The binder, a nanobody, covered a largely helical and hydrophobic surface of a Sphingomonadales flagellin, extending to the C-terminal tail of the sequence shown.

Target: MLSSTDPHDAYHRVEFDARVKSASPAELVHICYDQLILSLSTALLAEQRQDSRLKSRSITRALTALMALQLGIDREHAMADLLSDFYGAAQRSILASSVKFDRECLIRIRDDFMELRAAFQL

Starting binder: QVQLQESGGGLVQAGGSLRLSCVASGRGFRLVTAVWFRQAPGKERKFVAAIILERTRYAESVKGRFTISRDNAKNTVHLQMNSLKPEDTAVYYCHSFNPIQLEDYWGKGTQVTVSS

The two are predicted to dock like this:
């Protein structure tokens, strides 16, 4: 368990390249979105291949990315509660899928985050 | 540059309805997150309703009367306001937040006036 109050420590649990330690808040969010989407895609592939170790590891990585996104929310922001609820719903669904795998649910969550990522390409 | 434009405000009698629209423009920007706030004269800006993709939230004071929705084809978010009351009188603002770039976008507001 991490004991640091450095916001970058929440992101250390997500397997990222070396730039995580130097990334801006927006860059950290972007990295977490990418990791979440990749991890869900990998979990879906691992289930198809009956690779239970990769599946379990990928689900854990997805949950870790969502935890980092939750911890990174600016609590004073006007959208903080709405964003926290959105991430929380995804967390609960992915956690439930770690007990009984739900392919369609994970596809839906991945697609939602892909839609959000694509919607803000400025 | 991203811009949000509200429309649909006006004067209406108590019990009436209005439909507000918030249209987003800007290369590559999609209005998939939105919040409606309202501000009465001399008062703080207050949350009304919000949407992220298909998920919605409402202030207790408007539940059952107001409905927020998205129209992806028109890059628009709507606020359907039914059973309007004089206390709903305010300037209504559309807000969107880019959770990845951490950028806020605000419209200029549209006036809603509900007469008794």
């Amino acid at each position: 368990m991490l004991s640091s109050t450095d916001p970058h420590d929440a992101y250390h649990r997500v397997e990222f390249d070396a730039r995580v330690k130097s990334a801006s808040p927006a860059e950290l969010v972007h990295i977490c979105y990418d990791q979440l989407i990749l991890s869900l895609s990998t979990a879906l592939l691992a289930e198809q291949r009956q690779d239970s170790r990769l599946k379990s590891r990928s689900i854990t990585r997805a949950l870790t990315a969502l935890m980092a996104l939750q911890l990174g929310i600016d609590r004073e922001h006007a959208m903080a509660d709405l964003l926290s609820d959105f991430y929380g719903a995804a967390q609960r669904s992915i956690l439930a899928s770690s007990v009984k795998f739900d392919r369609e649910c994970l596809i839906r969550i991945r697609d939602d985050f892909m839609e959000l990522r694509a919607a803000f390409q400025l | 540059q991203v811009q949000l434009q509200e429309s649909g405000g006006g004067l209406v009698q108590a019990g009436g309805s209005l439909r507000l629209s918030c249209v987003a423009s800007g290369r590559g920007f999609r209005l998939v997150t939105a919040v409606w706030f309202r501000q009465a004269p001399g008062k703080e800006r207050k949350f009304v309703a919000a949407i992220i993709l298909e998920r919605t939230r409402y202030a207790e004071s408007v539940k059952g009367r107001f409905t927020i929705s998205r129209d992806n084809a028109k890059n628009t978010v709507h606020l359907q306001m039914n059973s309007l009351k004089p206390e709903d009188t305010a300037v209504y603002y559309c807000h969107s937040f880019n959770p990845i770039q951490l950028e806020d976008y605000w419209g200029k507001g549209t006036q809603v006036t509900v007469s008794s």

Both chains are numbered sequentially, without an antibody numbering scheme. The binder's CDR1 lay over target A119 and F120, its CDR2 over L82, F86 and L116, and its CDR3 across a stretch including A26, H30 and H77. All structures and effects below were computed, and none was confirmed by experiment. Each trial was compared with the parent sequence, the best design up to that point.

## Trial 1: R30M

R30M left predicted affinity essentially unchanged and was not kept. In CDR1, methionine preserved arginine's contact with target A119 and the hydrogen bond between their backbones, suggesting that the charge was dispensable. Binder G28 gained a backbone hydrogen bond to target Q121, without evident benefit.

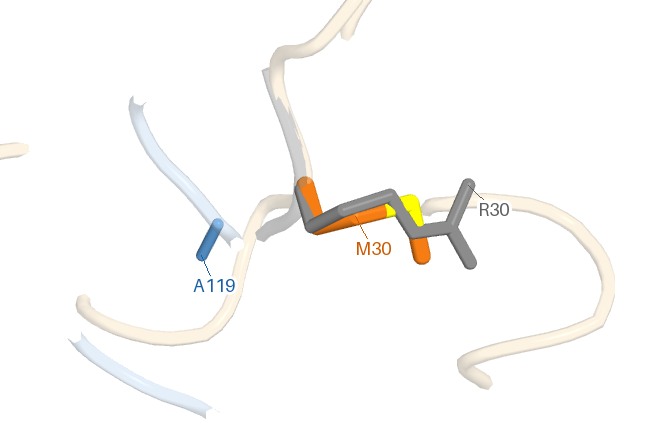
R30M beside target A119, with the old side chain gray, the new one orange and target residues blue. In every panel, a dashed line is a polar contact in that particular model; the text counts only contacts that most of the models share.

## Trial 2: R30S+Y105T

Predicted affinity fell with R30S+Y105T, and the pair was dropped. Serine still touched target A119 but lost the backbone hydrogen bond, while binder P99 left target L83. Position 105 in CDR3 had no stable target contact before or after. Either mutation could have been responsible.

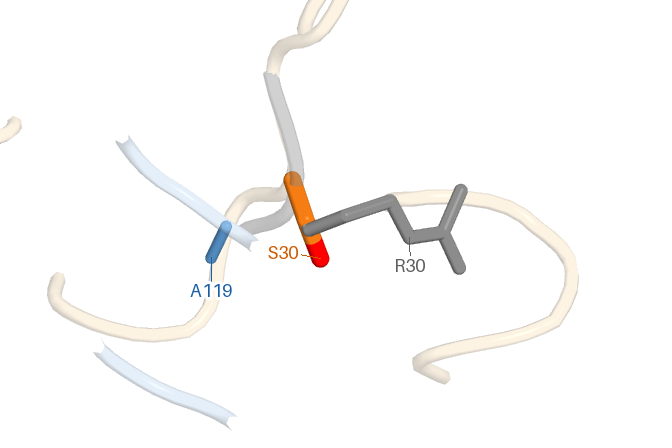
R30S with target A119.

## Trial 3: N98D+E103L

N98D+E103L was predicted to improve binding and became the parent sequence. Aspartate lay against target F120, as asparagine had, and neither residue at 103 held a lasting target contact. The contacts did not explain the gain. Moving a negative charge within CDR3 may have favored the loop's bound shape.

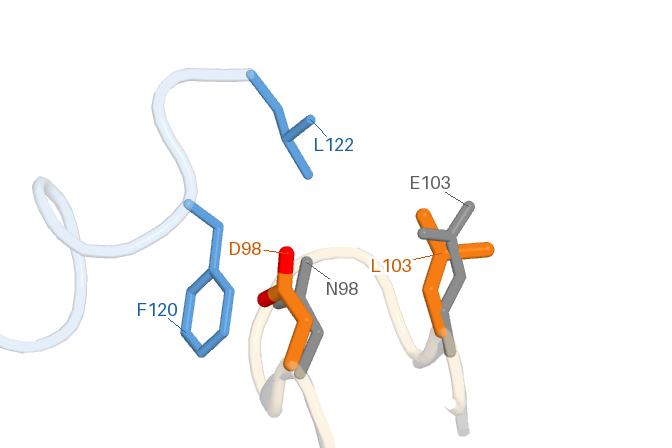
N98D+E103L with target F120 and L122.

## Trial 4: A34W

A34W sharply decreased predicted affinity and was discarded. Neither residue engaged the target consistently, yet binder R30 lost its hold on target A119, including the hydrogen bond. This position usually faces the nanobody core, where a bulky tryptophan could have displaced CDR1.

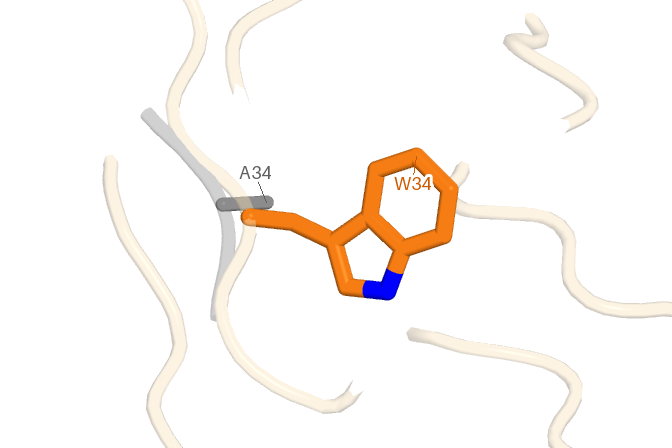
A34W, with no target residue near enough to be drawn.

## Trial 5: I52L

With I52L, predicted affinity rose, and the mutation joined the parent sequence. Isoleucine in CDR2 had touched target L82, F86 and L116; leucine exchanged L116 for M79 and L83. Branching farther from the backbone probably suited this hydrophobic patch better. The hydrogen bond from binder G28 to target Q121 also formed, and binder R55 was no longer near the like-charged target R92.

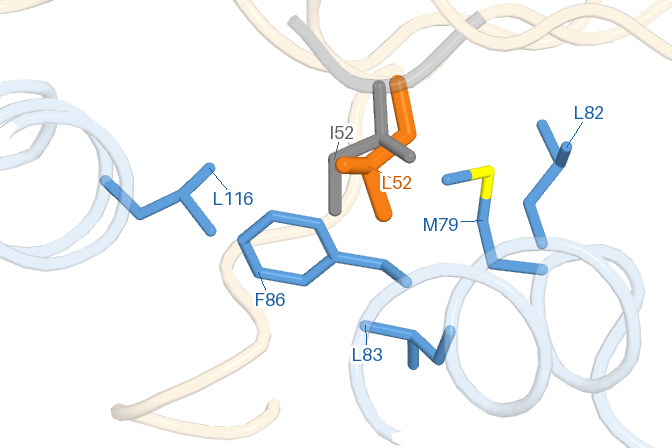
I52L among target M79, L82, L83, F86 and L116.

## Trial 6: T33K+R55F

T33K+R55F was predicted to impair binding severely and was rejected. In the parent sequence, T33 in CDR1 touched target M79 and R55 in CDR2 lay against target F86. The variant could not be placed reliably on the target. A lysine charge beside M79 was a plausible but unisolated cause.

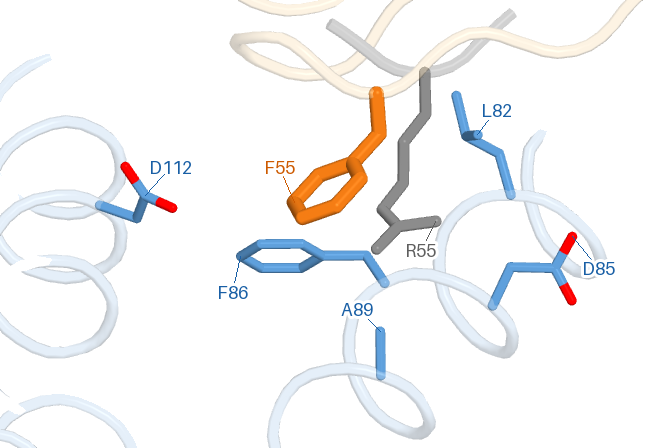
R55F with target L82, D85, F86, A89 and D112.

## Trial 7: T33V+I51Q

The T33V+I51Q variant was predicted to bind more weakly and was set aside. Valine touched target F120 instead of M79, and glutamine lost isoleucine's marginal contacts with target M79 and L82. Binder L52 also left target M79 and L83, suggesting that one or both mutations unsettled the CDR2 fit.

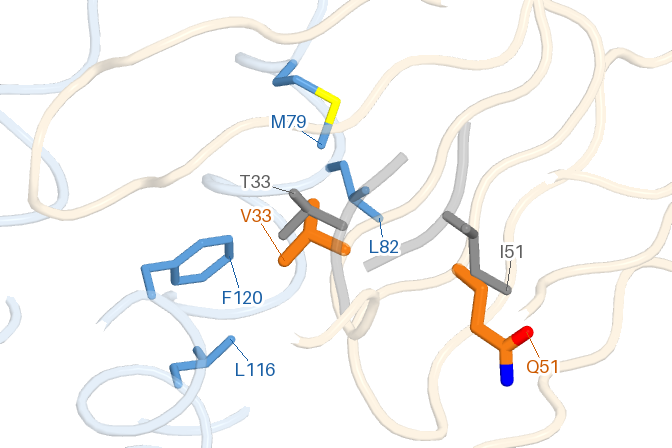
T33V+I51Q with target M79, L82, L116 and F120.

## Trial 8: R27N+Y105V

R27N+Y105V was expected to reduce affinity and was not retained. Asparagine in CDR1 grazed target Q121 and L122, as arginine had, while valine lost tyrosine's faint contact with L122. Binder G28's hydrogen bond to Q121 disappeared. Both trials replacing Y105 fared worse, hinting at a supporting role, although neither isolated it.

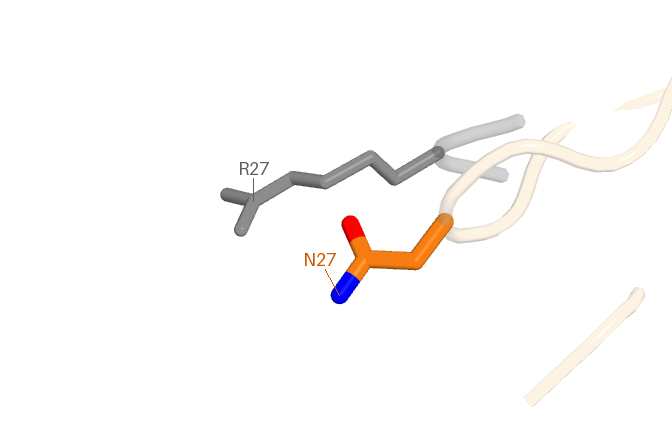
R27N, with no target residue within drawing range.

## Trial 9: R27Y

R27Y made no appreciable difference to predicted affinity, so the parent sequence stood. Tyrosine brushed only target L122, whereas arginine had also brushed Q121. This peripheral position apparently did not need a positive charge.

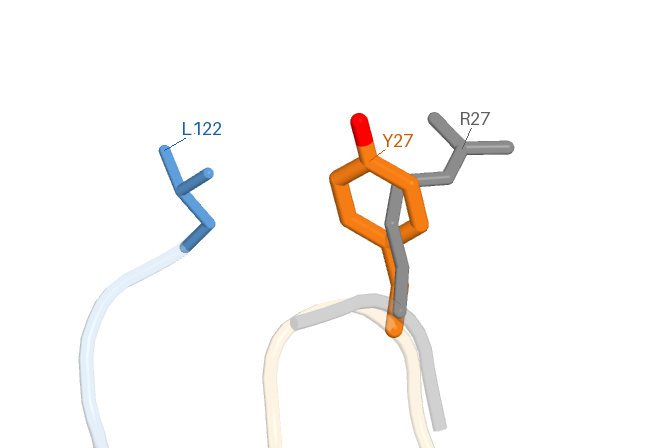
R27Y beside target L122.

## Trial 10: G28N

Predicted affinity held level with G28N, which was not adopted. Asparagine kept glycine's backbone hydrogen bond to target Q121 and added contact with that residue. The extra contact, at the probably mobile tail, seemed to contribute little.

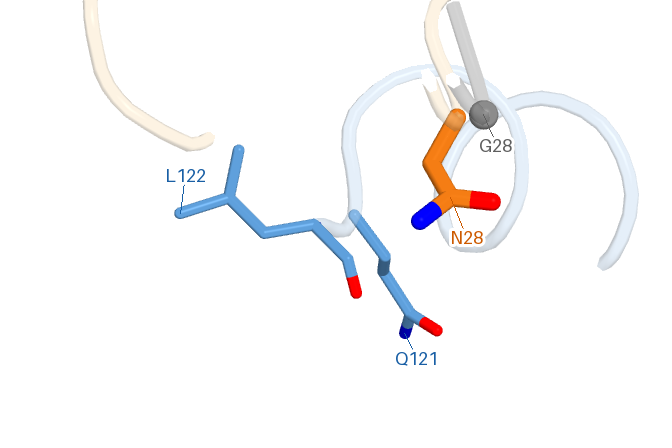
G28N with target Q121 and L122.

## Trial 11: L52S

Predicted affinity fell steeply with L52S, and leucine was retained. No dependable binding arrangement emerged. A small, polar serine presumably could not cover target M79, L82, L83 and F86 as leucine had.

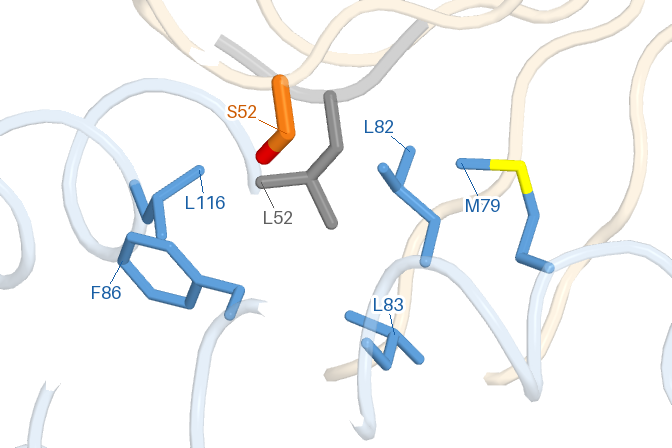
L52S with target M79, L82, L83, F86 and L116.

## Trial 12: A50P+L52A

A50P+L52A was expected to reduce affinity greatly and was discarded. A50 had only skimmed target M79 and L82, while L52 had filled the adjoining hydrophobic patch; the variant's position on the target was uncertain. Shortening residue 52 may have sufficed, as with serine, but proline could also have distorted the strand.

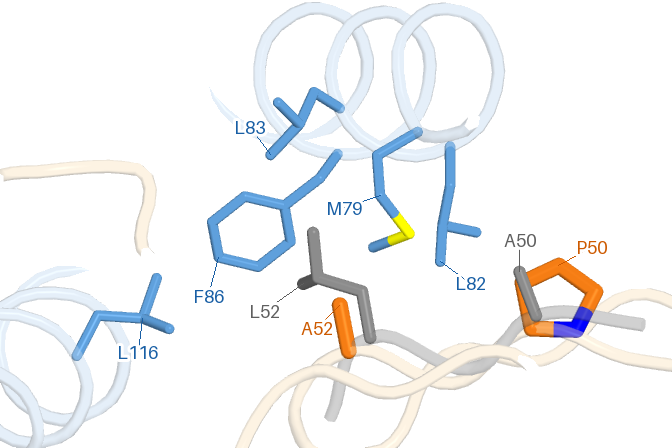
A50P+L52A with target M79, L82, L83, F86 and L116.

## Trial 13: F29M+R57L

F29M+R57L left predicted affinity about the same and was not carried forward. Methionine in CDR1 kept target F120 but lost L122. Leucine in CDR2 kept target L82 but lost D81 and the salt bridge to D85, and binder G28's hydrogen bond to target Q121 vanished. These interactions appeared dispensable, unless the mutations offset each other.

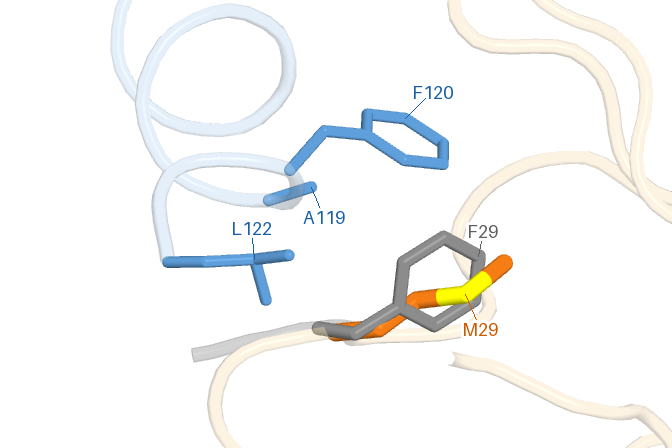
F29M with target A119, F120 and L122.

## Trial 14: D98T

D98T caused a large decrease in predicted affinity and was rejected. Threonine still touched target F120, but CDR1 loosened: binder F29 left F120, and G28 and R30 lost their backbone hydrogen bonds to target Q121 and A119. Aspartate, like the similarly shaped asparagine before it, may have supported a loop arrangement that β-branched threonine could not.

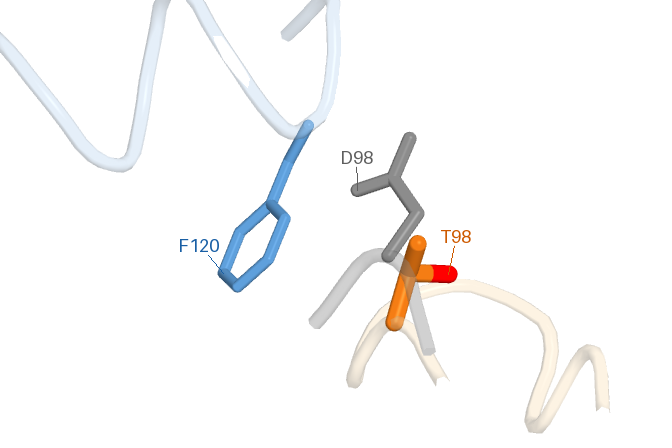
D98T beside target F120.

## Trial 15: L52M

L52M was predicted to impair binding and was not kept. Methionine reached target L82, L83 and F86, but both it and binder T33 lost target M79. Hydrophobicity alone seemed insufficient, with the flexible, unbranched chain fitting less snugly than leucine.

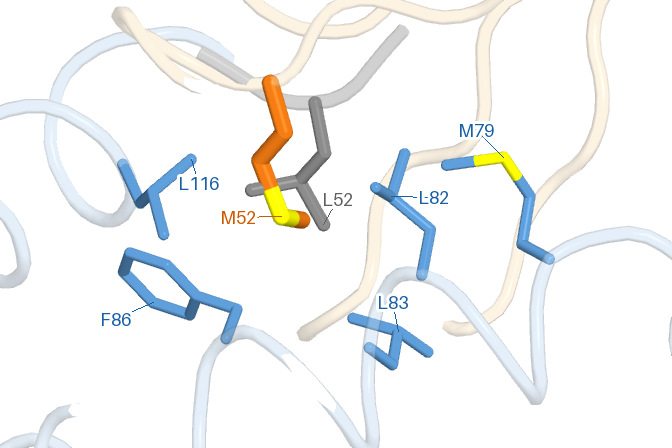
L52M with target M79, L82, L83, F86 and L116.

## Trial 16: R30I+T33R

The R30I+T33R variant was predicted to bind far more weakly and was dropped. Isoleucine preserved both interactions with target A119, and arginine still touched target M79. However, binder G28, P99 and I100 lost target Q121, L83 and V29, respectively. A long, charged residue at 33 may have crowded the interface, consistent with the lysine variant, though neither was tested alone.

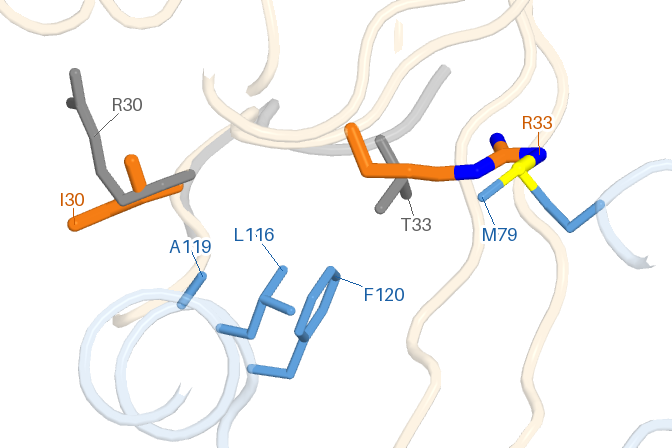
R30I+T33R with target M79, L116, A119 and F120.

## Trial 17: R57Y

With R57Y, predicted affinity decreased markedly, and arginine stayed. Tyrosine held none of arginine's contacts with target D81, L82 and D85. Binder L52 also lost target M79 and L83, and G28 lost its hydrogen bond to target Q121. Because leucine at 57 had been tolerated alongside F29M, a poorly fitting ring was a likelier cause than the missing salt bridge alone.

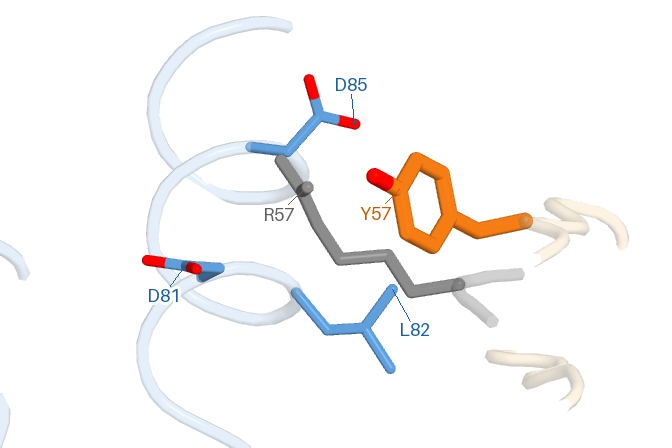
R57Y with target D81, L82 and D85.

## Trial 18: Q101K

Q101K had no clear effect on predicted affinity and was not adopted. Glutamine in CDR3 had lightly touched target A26 and H30, whereas lysine formed a hydrogen bond to the backbone of target F120. Such a bond, if exposed to water, would be expected to add little.

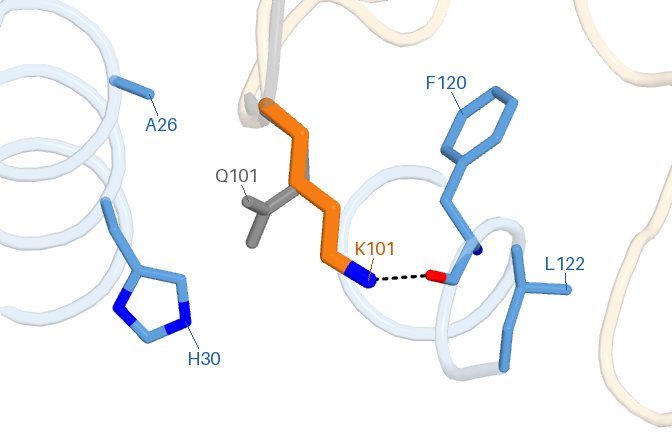
Q101K with target A26, H30, F120 and L122.

## What the predictions favored

The best design carried I52L+N98D+E103L and was predicted to bind far more tightly than the starting binder, with a confidently modelled interface.

Final binder: QVQLQESGGGLVQAGGSLRLSCVASGRGFRLVTAVWFRQAPGKERKFVAAILLERTRYAESVKGRFTISRDNAKNTVHLQMNSLKPEDTAVYYCHSFDPIQLLDYWGKGTQVTVSS

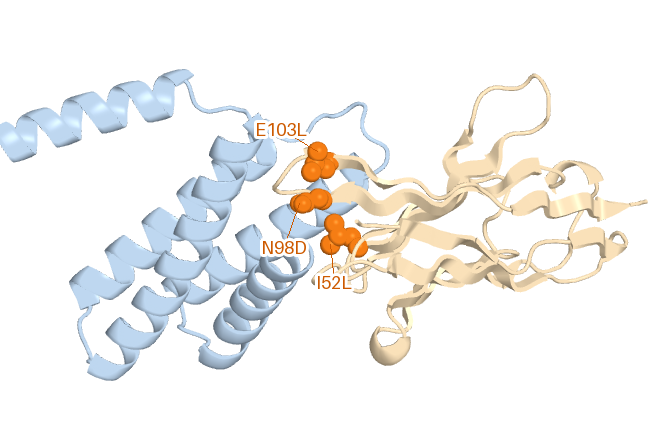
The final complex, with the target pale blue, the binder pale orange and side chains differing from the start as orange spheres.

The predictions favored a closely fitted hydrophobic center. Leucine was the best residue tried at binder position 52, against target M79, L82, L83 and F86. Aspartate suited position 98 beside target F120, although its benefit over asparagine was never separated from E103L. Binder L53, F97, P99, I100 and L102 extended the nonpolar interface but were not varied.

CDR1 held the target's C-terminal end through backbone hydrogen bonds and nonpolar contacts, with some side-chain freedom at binder positions 27, 28 and 30. Position 57 favored arginine, or possibly leucine, reaching target L82. Added contacts at the rim brought no predicted gain.

The predictions argued against small residues or methionine at binder position 52, tryptophan at 34, tyrosine at 57 and threonine at 98. Less certainly, because these mutations came only in pairs, they favored keeping Y105 and avoiding long, positively charged side chains at 33.